# Fitting a minibinder to elongation factor 1-beta

How does a small helical protein cover exposed hydrophobic side chains when acidic groups and backbone atoms lie right beside them? Burying nonpolar surface is favorable, but polar groups pay for any water they lose. This is the problem posed by a patch of strands and loops on elongation factor 1-beta from Methanococcoides burtonii.

The target sequence: MGEVAATMKIMPEGVDTDLDDLKIRLEAVLPEGASIFGSEIEPVAFGLKALKLVVLVGDLEGGTEPVEEAFAAVPGVESVQVTELGRPV

The starting minibinder, 67 residues long: MSRSQRNWVRAIIRTLYREFRRNMPDLSDDDVRELLRDIIYEAFRDELNDDDFREAYELIDEVVREN

A model of the two together, with the target as the first chain:
Amino acid sequence: MGEVAATMKIMPEGVDTDLDDLKIRLEAVLPEGASIFGSEIEPVAFGLKALKLVVLVGDLEGGTEPVEEAFAAVPGVESVQVTELGRPV
Amino acid sequence: MSRSQRNWVRAIIRTLYREFRRNMPDLSDDDVRELLRDIIYEAFRDELNDDDFREAYELIDEVVREN
């Protein structure tokens, strides 16, 4: 048992997508038992930026999958990718 | 490239392709391919090897071909 942290990269649908607003909308759809521990905006290419999130998933049934599915359904999200998975100390 | 890395690169390509078609609709397919190749190379030169770039360039061709 213990908390599990997932690092997720969120690709927006456009260069002009408001990533601060997107983060708020992503937080609003988090399943019970998941929370955002940290976030940053990461430059990708040619003005395109991605949202990098650290999500705590704890005992959530299905691990990161419910979070990935919820995030992918949010308008303005092109893709969701888990890049790292582990336990915080 | 791993599956997840390929999916990430494809997402970048699709997003930028849409942006170019919206903002520069007169670019030829060849111009769009060249632009995307340059951008992907610059963005990933420290992460991808030559074989990975070959895969990424194939993804560019797929995205352009789909439209």
């Amino acid at each position: 048992m213990g908390e599990v942290a997932a690092t997720m990269k969120i690709m927006p649908e456009g260069v002009d997508t408001d990533l601060d607003d997107l983060k708020i909308r992503l937080e609003a759809v988090l399943p019970e038992g998941a929370s955002i521990f940290g976030s940053e905006i990461e430059p990708v290419a040619f003005g395109l930026k991605a949202l990098k999130l650290v999500v705590l998933v704890g005992d959530l049934e299905g691990g990161t999958e419910p979070v990935e599915e919820a995030f992918a359904a949010v308008p303005g999200v092109e893709s969701v990718q888990v890049t790292e998975l582990g336990r915080p100390v | 490239m791993s599956r997840s890395q390929r999916n990430w690169v494809r997402a970048i390509i699709r997003t930028l392709y849409r942006e170019f078609r919206r903002n520069m609709p007169d670019l030829s397919d060849d111009d769009v391919r060249e632009l995307l190749r340059d951008i992907i190379y610059e963005a990933f030169r420290d992460e991808l090897n030559d074989d990975d770039f070959r895969e990424a360039y194939e993804l560019i061709d797929e995205v352009v071909r789909e439209n």

Every structure and binding outcome here is a computational estimate, and none has been measured. Edits are always to the binder, and each trial is compared with the best design so far.

## Isoleucine 12 to valine, arginine 33 to isoleucine, aspartate 46 to glycine

Ile12, in the binder's first helix, rests against target Met11 and Val44. Arg33 in the second helix and Asp46 in a loop make no lasting contact. Would we expect this variant to bind less well?

No, comparable binding is predicted, and the starting design stays. Val12 reaches the same partners, so isoleucine's extra carbon appears dispensable.

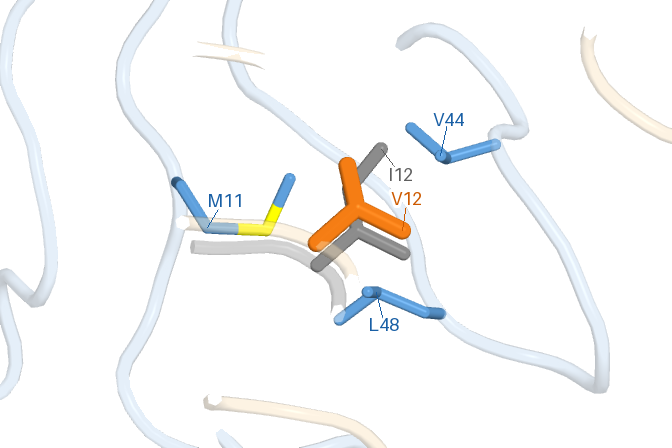
Isoleucine 12 to valine, with the old side chain gray, the new one orange, and target Met11, Val44 and Leu48 blue. In every panel, a dashed line is a polar contact in that particular model; the text follows the consensus of the predictions, so the two can differ.

## Leucine 16 to isoleucine, arginine 18 to tyrosine, alanine 43 to glutamine

In the first helix, Leu16 touches target Phe46 and Leu48, while Arg18 hydrogen-bonds to the target's Glu13 backbone and pairs with its Glu78. Ala43, in the second, grazes target Val44 and Ala45. Does the binder become less sticky?

Yes, far less by prediction, so the edits are dropped. No reliable pose emerges. Losing arginine's charge is a plausible cause, though the other edits may contribute.

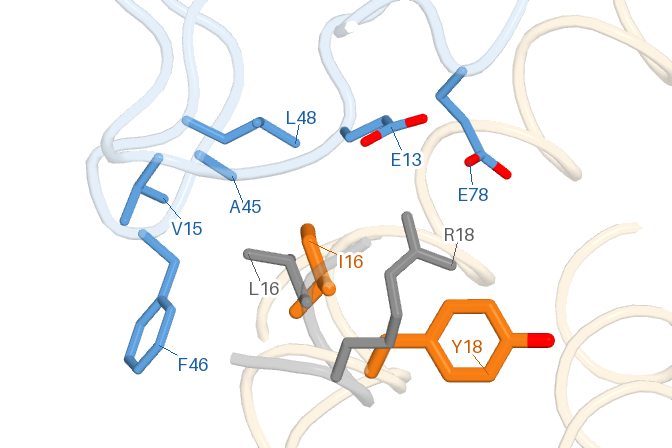
Leucine 16 to isoleucine and arginine 18 to tyrosine, with target Glu13, Phe46, Leu48 and Glu78.

## Threonine 15 to arginine

Thr15, in the first helix, hydrogen-bonds to the target's Pro12 backbone and lies against its Gly14 and Leu48. Does arginine improve or worsen binding?

It greatly worsens predicted binding, and threonine stays. There is no trustworthy pose to inspect, but this edit alone is responsible, probably because a long, charged side chain cannot fit here.

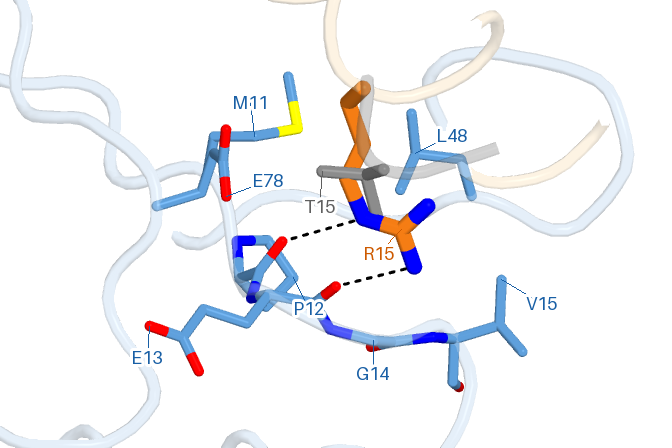
Threonine 15 to arginine, with target Pro12, Gly14 and Leu48.

## Threonine 15 to valine, glutamate 19 to histidine, aspartate 30 to arginine

Thr15 still bonds to target Pro12. One turn along, Glu19 touches target Val15 near the target's acidic Asp16. Asp30, in the second helix, has no steady partner. Has binding improved with this version?

Yes, the predicted improvement is large, and all three edits are carried forward. Binder Val15 gives up the hydrogen bond but nestles among target Met11, Glu13, Gly14, Leu48 and Glu78. His19 keeps the contact with target Val15 without the like-charge encounter. Better packing and reduced repulsion could both matter.

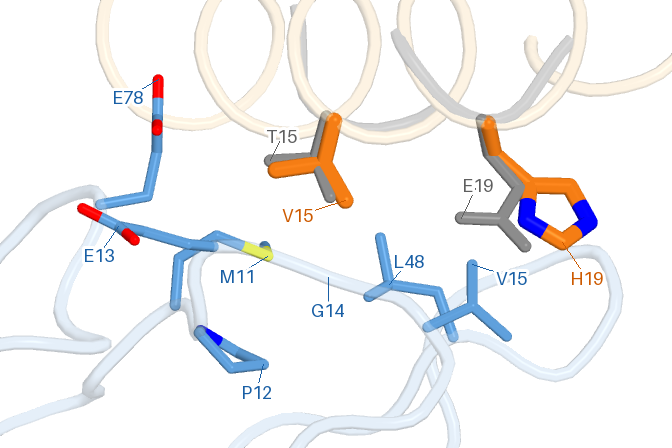
Threonine 15 to valine and glutamate 19 to histidine, with target Met11, Gly14, Val15 and Leu48.

## Isoleucine 39 to alanine

Ile39, in the second helix, leans on target Phe46. How is binding affected by shortening it?

Positively, in the prediction, so alanine is kept. Ala39 still touches Phe46, binder Leu35 and Asp38 now join it, and binder Arg14 forms a salt bridge with target Glu78. The smaller side chain seems to let the helix settle around the ring.

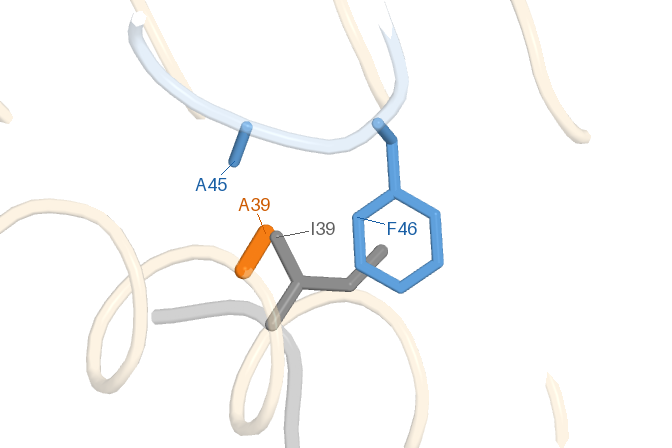
Isoleucine 39 to alanine, with target Ala45 and Phe46.

## Glutamine 5 to aspartate, arginine 14 to lysine, alanine 39 to threonine

In the first helix, Gln5 has no steady partner and Arg14 pairs with target Glu78. Ala39 meets target Phe46. Is this variant better, worse or the same?

About the same, as computed, and it is not kept. Thr39 holds Phe46 while binder Leu35 and Asp38 let go, and Lys14 only brushes Glu78. A new salt bridge from binder Arg22 to target Asp16 may offset the losses.

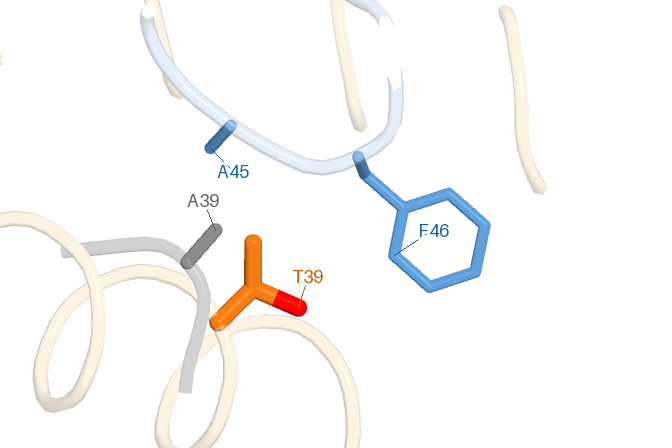
Alanine 39 to threonine, with target Ala45 and Phe46.

## Glutamine 5 to aspartate, aspartate 38 to isoleucine, leucine 48 to methionine

Asp38 lies against target Phe46, whereas Gln5 and the binder's loop residue Leu48 make no lasting contact. Would we anticipate weaker binding?

No, stronger binding is predicted, and all three edits are kept. Ile38 also touches Phe46, although binder Arg14 loses its salt bridge. A hydrocarbon should suit an aromatic ring better than a carboxylate does, but the trial does not isolate that edit.

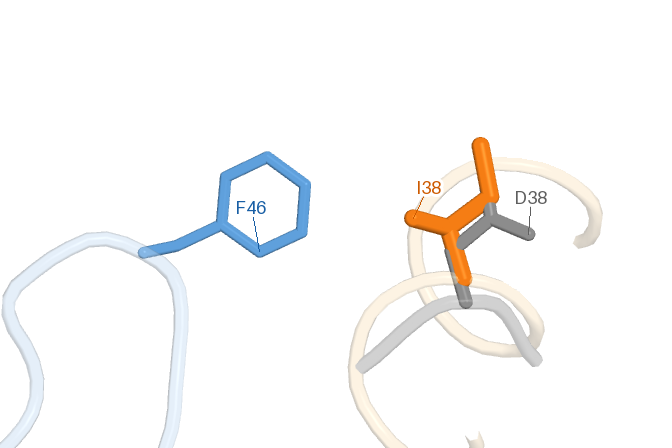
Aspartate 38 to isoleucine, with target Phe46.

## Tryptophan 8 to aspartate, arginine 14 to glycine, valine 15 to lysine

Trp8, in the first helix, spreads across target Lys9, Ile10, Met11, Ala50, Ser79 and Gln81. Arg14 grazes target Glu78, and binder Val15 sits by target Met11, Gly14 and Leu48. Does the binder lose stickiness?

Yes, a great deal in the prediction, and the edits are discarded. No dependable pose is found. Removing the broad ring, burying a charge and loosening the helix with glycine could each do harm.

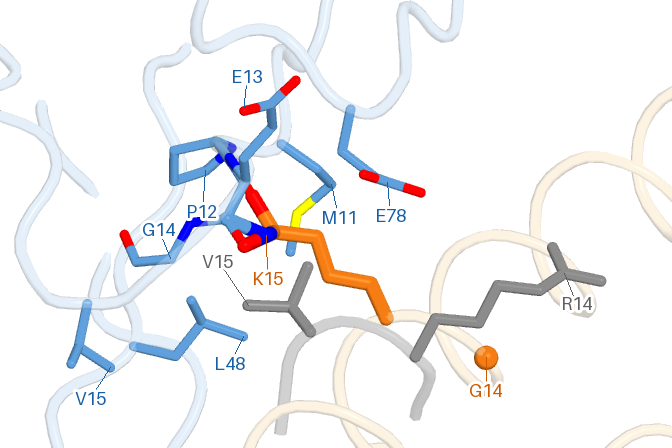
Valine 15 to lysine and arginine 14 to glycine, with target Met11, Gly14, Leu48 and Glu78.

## Isoleucine 12 to valine, aspartate 29 to asparagine, isoleucine 38 to proline

Ile12 touches target Met11 and Val44, and Ile38 touches target Phe46. Asp29, in the second helix, has no steady partner. Do these edits improve or worsen binding?

Neither; the prediction looks neutral, and the best design so far stands. Val12 keeps its partners, while Pro38 and binder Leu35 lose Phe46. The contacts do not explain why this costs so little.

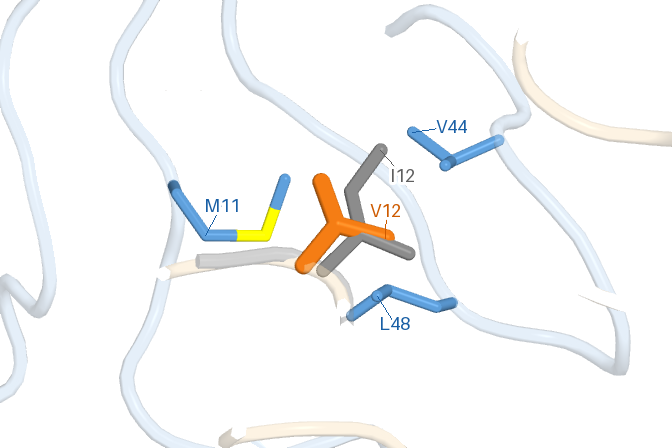
Isoleucine 12 to valine, with target Met11, Val44 and Leu48.

## Valine 15 to leucine, arginine 22 to tyrosine, alanine 39 to tyrosine

Binder Val15 fills the space by target Gly14 and Leu48. Arg22, late in the first helix, brushes target Asp16, and Ala39 meets target Phe46. Has binding improved here?

No, predicted binding declines sharply, with no credible pose, and the edits are dropped. Crowding at position 15 or 39 is a reasonable guess.

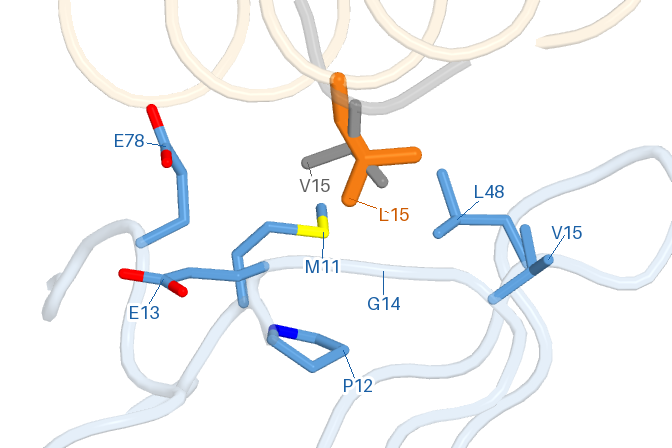
Valine 15 to leucine, with target Met11, Gly14 and Leu48.

## Histidine 19 to tyrosine, alanine 39 to isoleucine, arginine 54 to glutamate

His19 touches target Val15, and Ala39 touches target Phe46. Arg54, in the third helix, makes no lasting contact. How is binding affected?

Negatively, as modelled, so nothing is kept. Tyr19, Ile39 and binder Leu16 all reach Phe46, but binder Leu35 and Ile38 lose it. This fits the earlier suggestion that isoleucine at 39 props the second helix away.

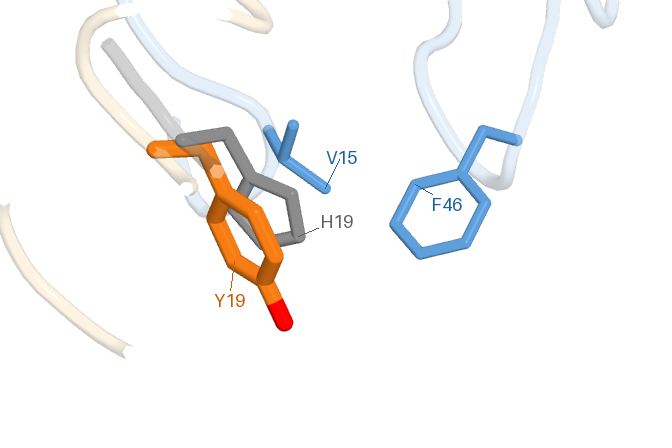
Histidine 19 to tyrosine, with target Val15 and Phe46.

## Histidine 19 to glutamate, alanine 43 to glutamate, methionine 48 to phenylalanine

His19 rests on target Val15 and Ala43 on target Val44, while Met48 has no steady partner. Is this variant better, worse or the same?

Worse, by prediction, and it is set aside. Both glutamates keep those contacts, but binder Leu35 and Ile38 leave target Phe46. Extra negative charge may be unwelcome on this acidic target.

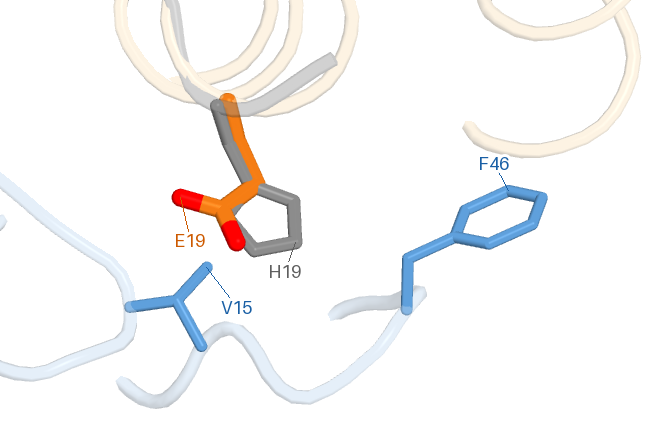
Histidine 19 to glutamate, with target Val15 and Phe46.

## Valine 15 to arginine, histidine 19 to phenylalanine, alanine 39 to tryptophan

Binder Val15 and His19 lie along the target loop carrying Gly14 and Val15, and Ala39 faces target Phe46. Should we expect this variant to bind less well?

Yes, far weaker binding is expected, and the edits are rejected. The pose is uncertain, but arginine at 15 is already damaging alone in an earlier trial and may suffice as an explanation.

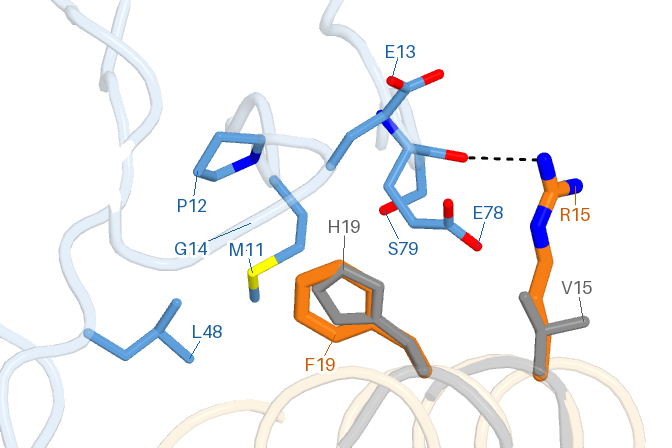
Valine 15 to arginine and histidine 19 to phenylalanine, with the old binder laid onto the new pose beside target Met11, Gly14, Leu48 and Glu78.

## Arginine 18 to tyrosine, histidine 19 to isoleucine, alanine 39 to asparagine

Arg18 engages the target's Glu13 backbone and Glu78, while His19 and Ala39 touch target Val15 and Phe46 respectively. Does the binder become less sticky?

Yes, much less in the computation, and the best design so far remains. No convincing pose appears. Both trials with tyrosine at 18 fare badly, which suggests that arginine matters, though neither isolates it.

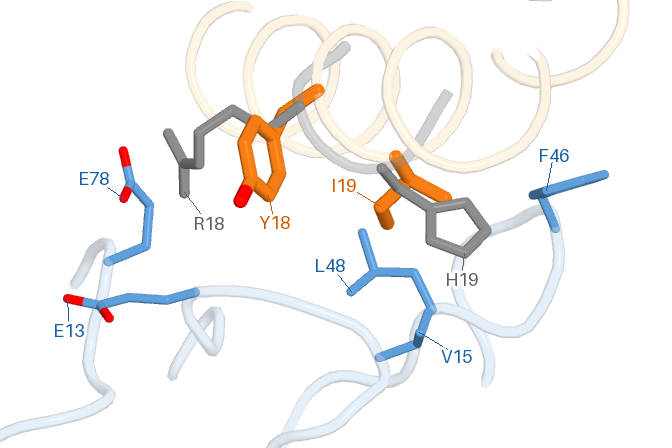
Histidine 19 to isoleucine and arginine 18 to tyrosine, with target Glu13, Val15 and Glu78.

## Valine 9 to threonine, isoleucine 12 to valine, arginine 14 to lysine

Along the first helix, Val9 has no steady partner, Ile12 touches target Met11 and Val44, and Arg14 grazes target Glu78. Do these edits improve or worsen binding?

They improve predicted binding slightly, and all three are carried forward. The contacts are essentially unchanged and do not account for the gain.

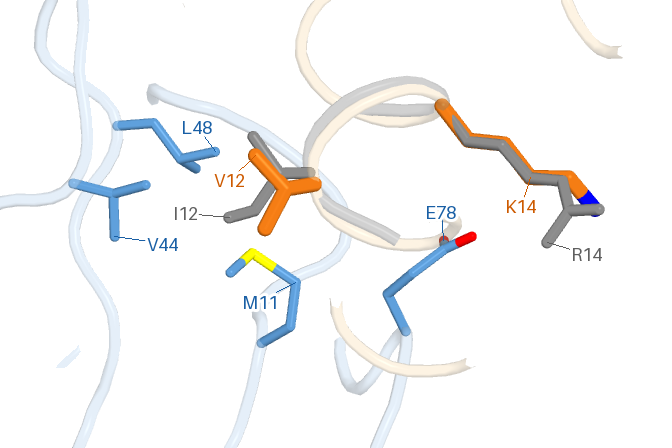
Isoleucine 12 to valine and arginine 14 to lysine, with target Met11, Val44 and Glu78.

## Valine 12 to leucine, histidine 19 to glutamate, methionine 48 to phenylalanine

Val12 sits against target Met11 and Val44, His19 touches target Val15, and Met48 makes no lasting contact. Has binding improved in this version?

No, predicted binding declines, and the edits are dropped. Leu12 and Glu19 keep the old partners, but binder Ala11 loses target Met11, and binder Val15 loses target Met11 and Gly14. Leucine may lift the helix, or glutamate may be repelled by the acidic loop.

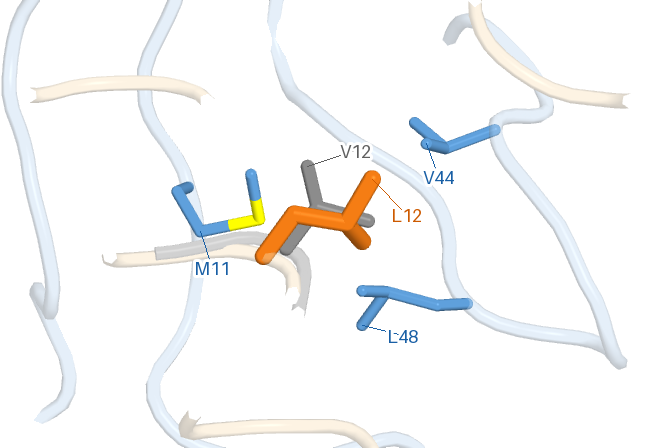
Valine 12 to leucine, with target Met11, Val44 and Leu48.

## What does this target want from a binder?

The best design overall, predicted to bind far better than the start, is: MSRSDRNWTRAVIKVLYRHFRRNMPDLSDRDVRELLRIAIYEAFRDEMNDDDFREAYELIDEVVREN

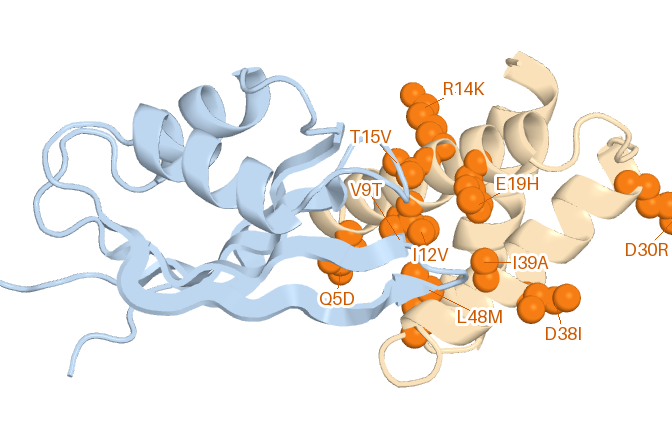
The whole final complex, with the target pale blue, the binder pale orange and side chains that differ from the start as orange spheres.

The predictions favor a first helix with a largely nonpolar face. Trp8 spans the target's strands, and valine or isoleucine at 12 covers target Met11 and Val44. Position 15 appears to need something compact like valine, since every variant with arginine, lysine or leucine there fares far worse.

At the acidic edge, they favor Arg18 against target Glu13 and Glu78, and histidine over glutamate at 19. Around target Phe46, they favor a small residue at 39, flanked by nonpolar Leu35 and Ile38, although the contact from 38 appears dispensable.

They disfavor bulk at 15 and 39, added negative charge at 19 or 43, and the loss of Trp8 or Arg18. Only arginine at 15 and alanine at 39 are tested alone, so the other preferences are inferences from edits made together.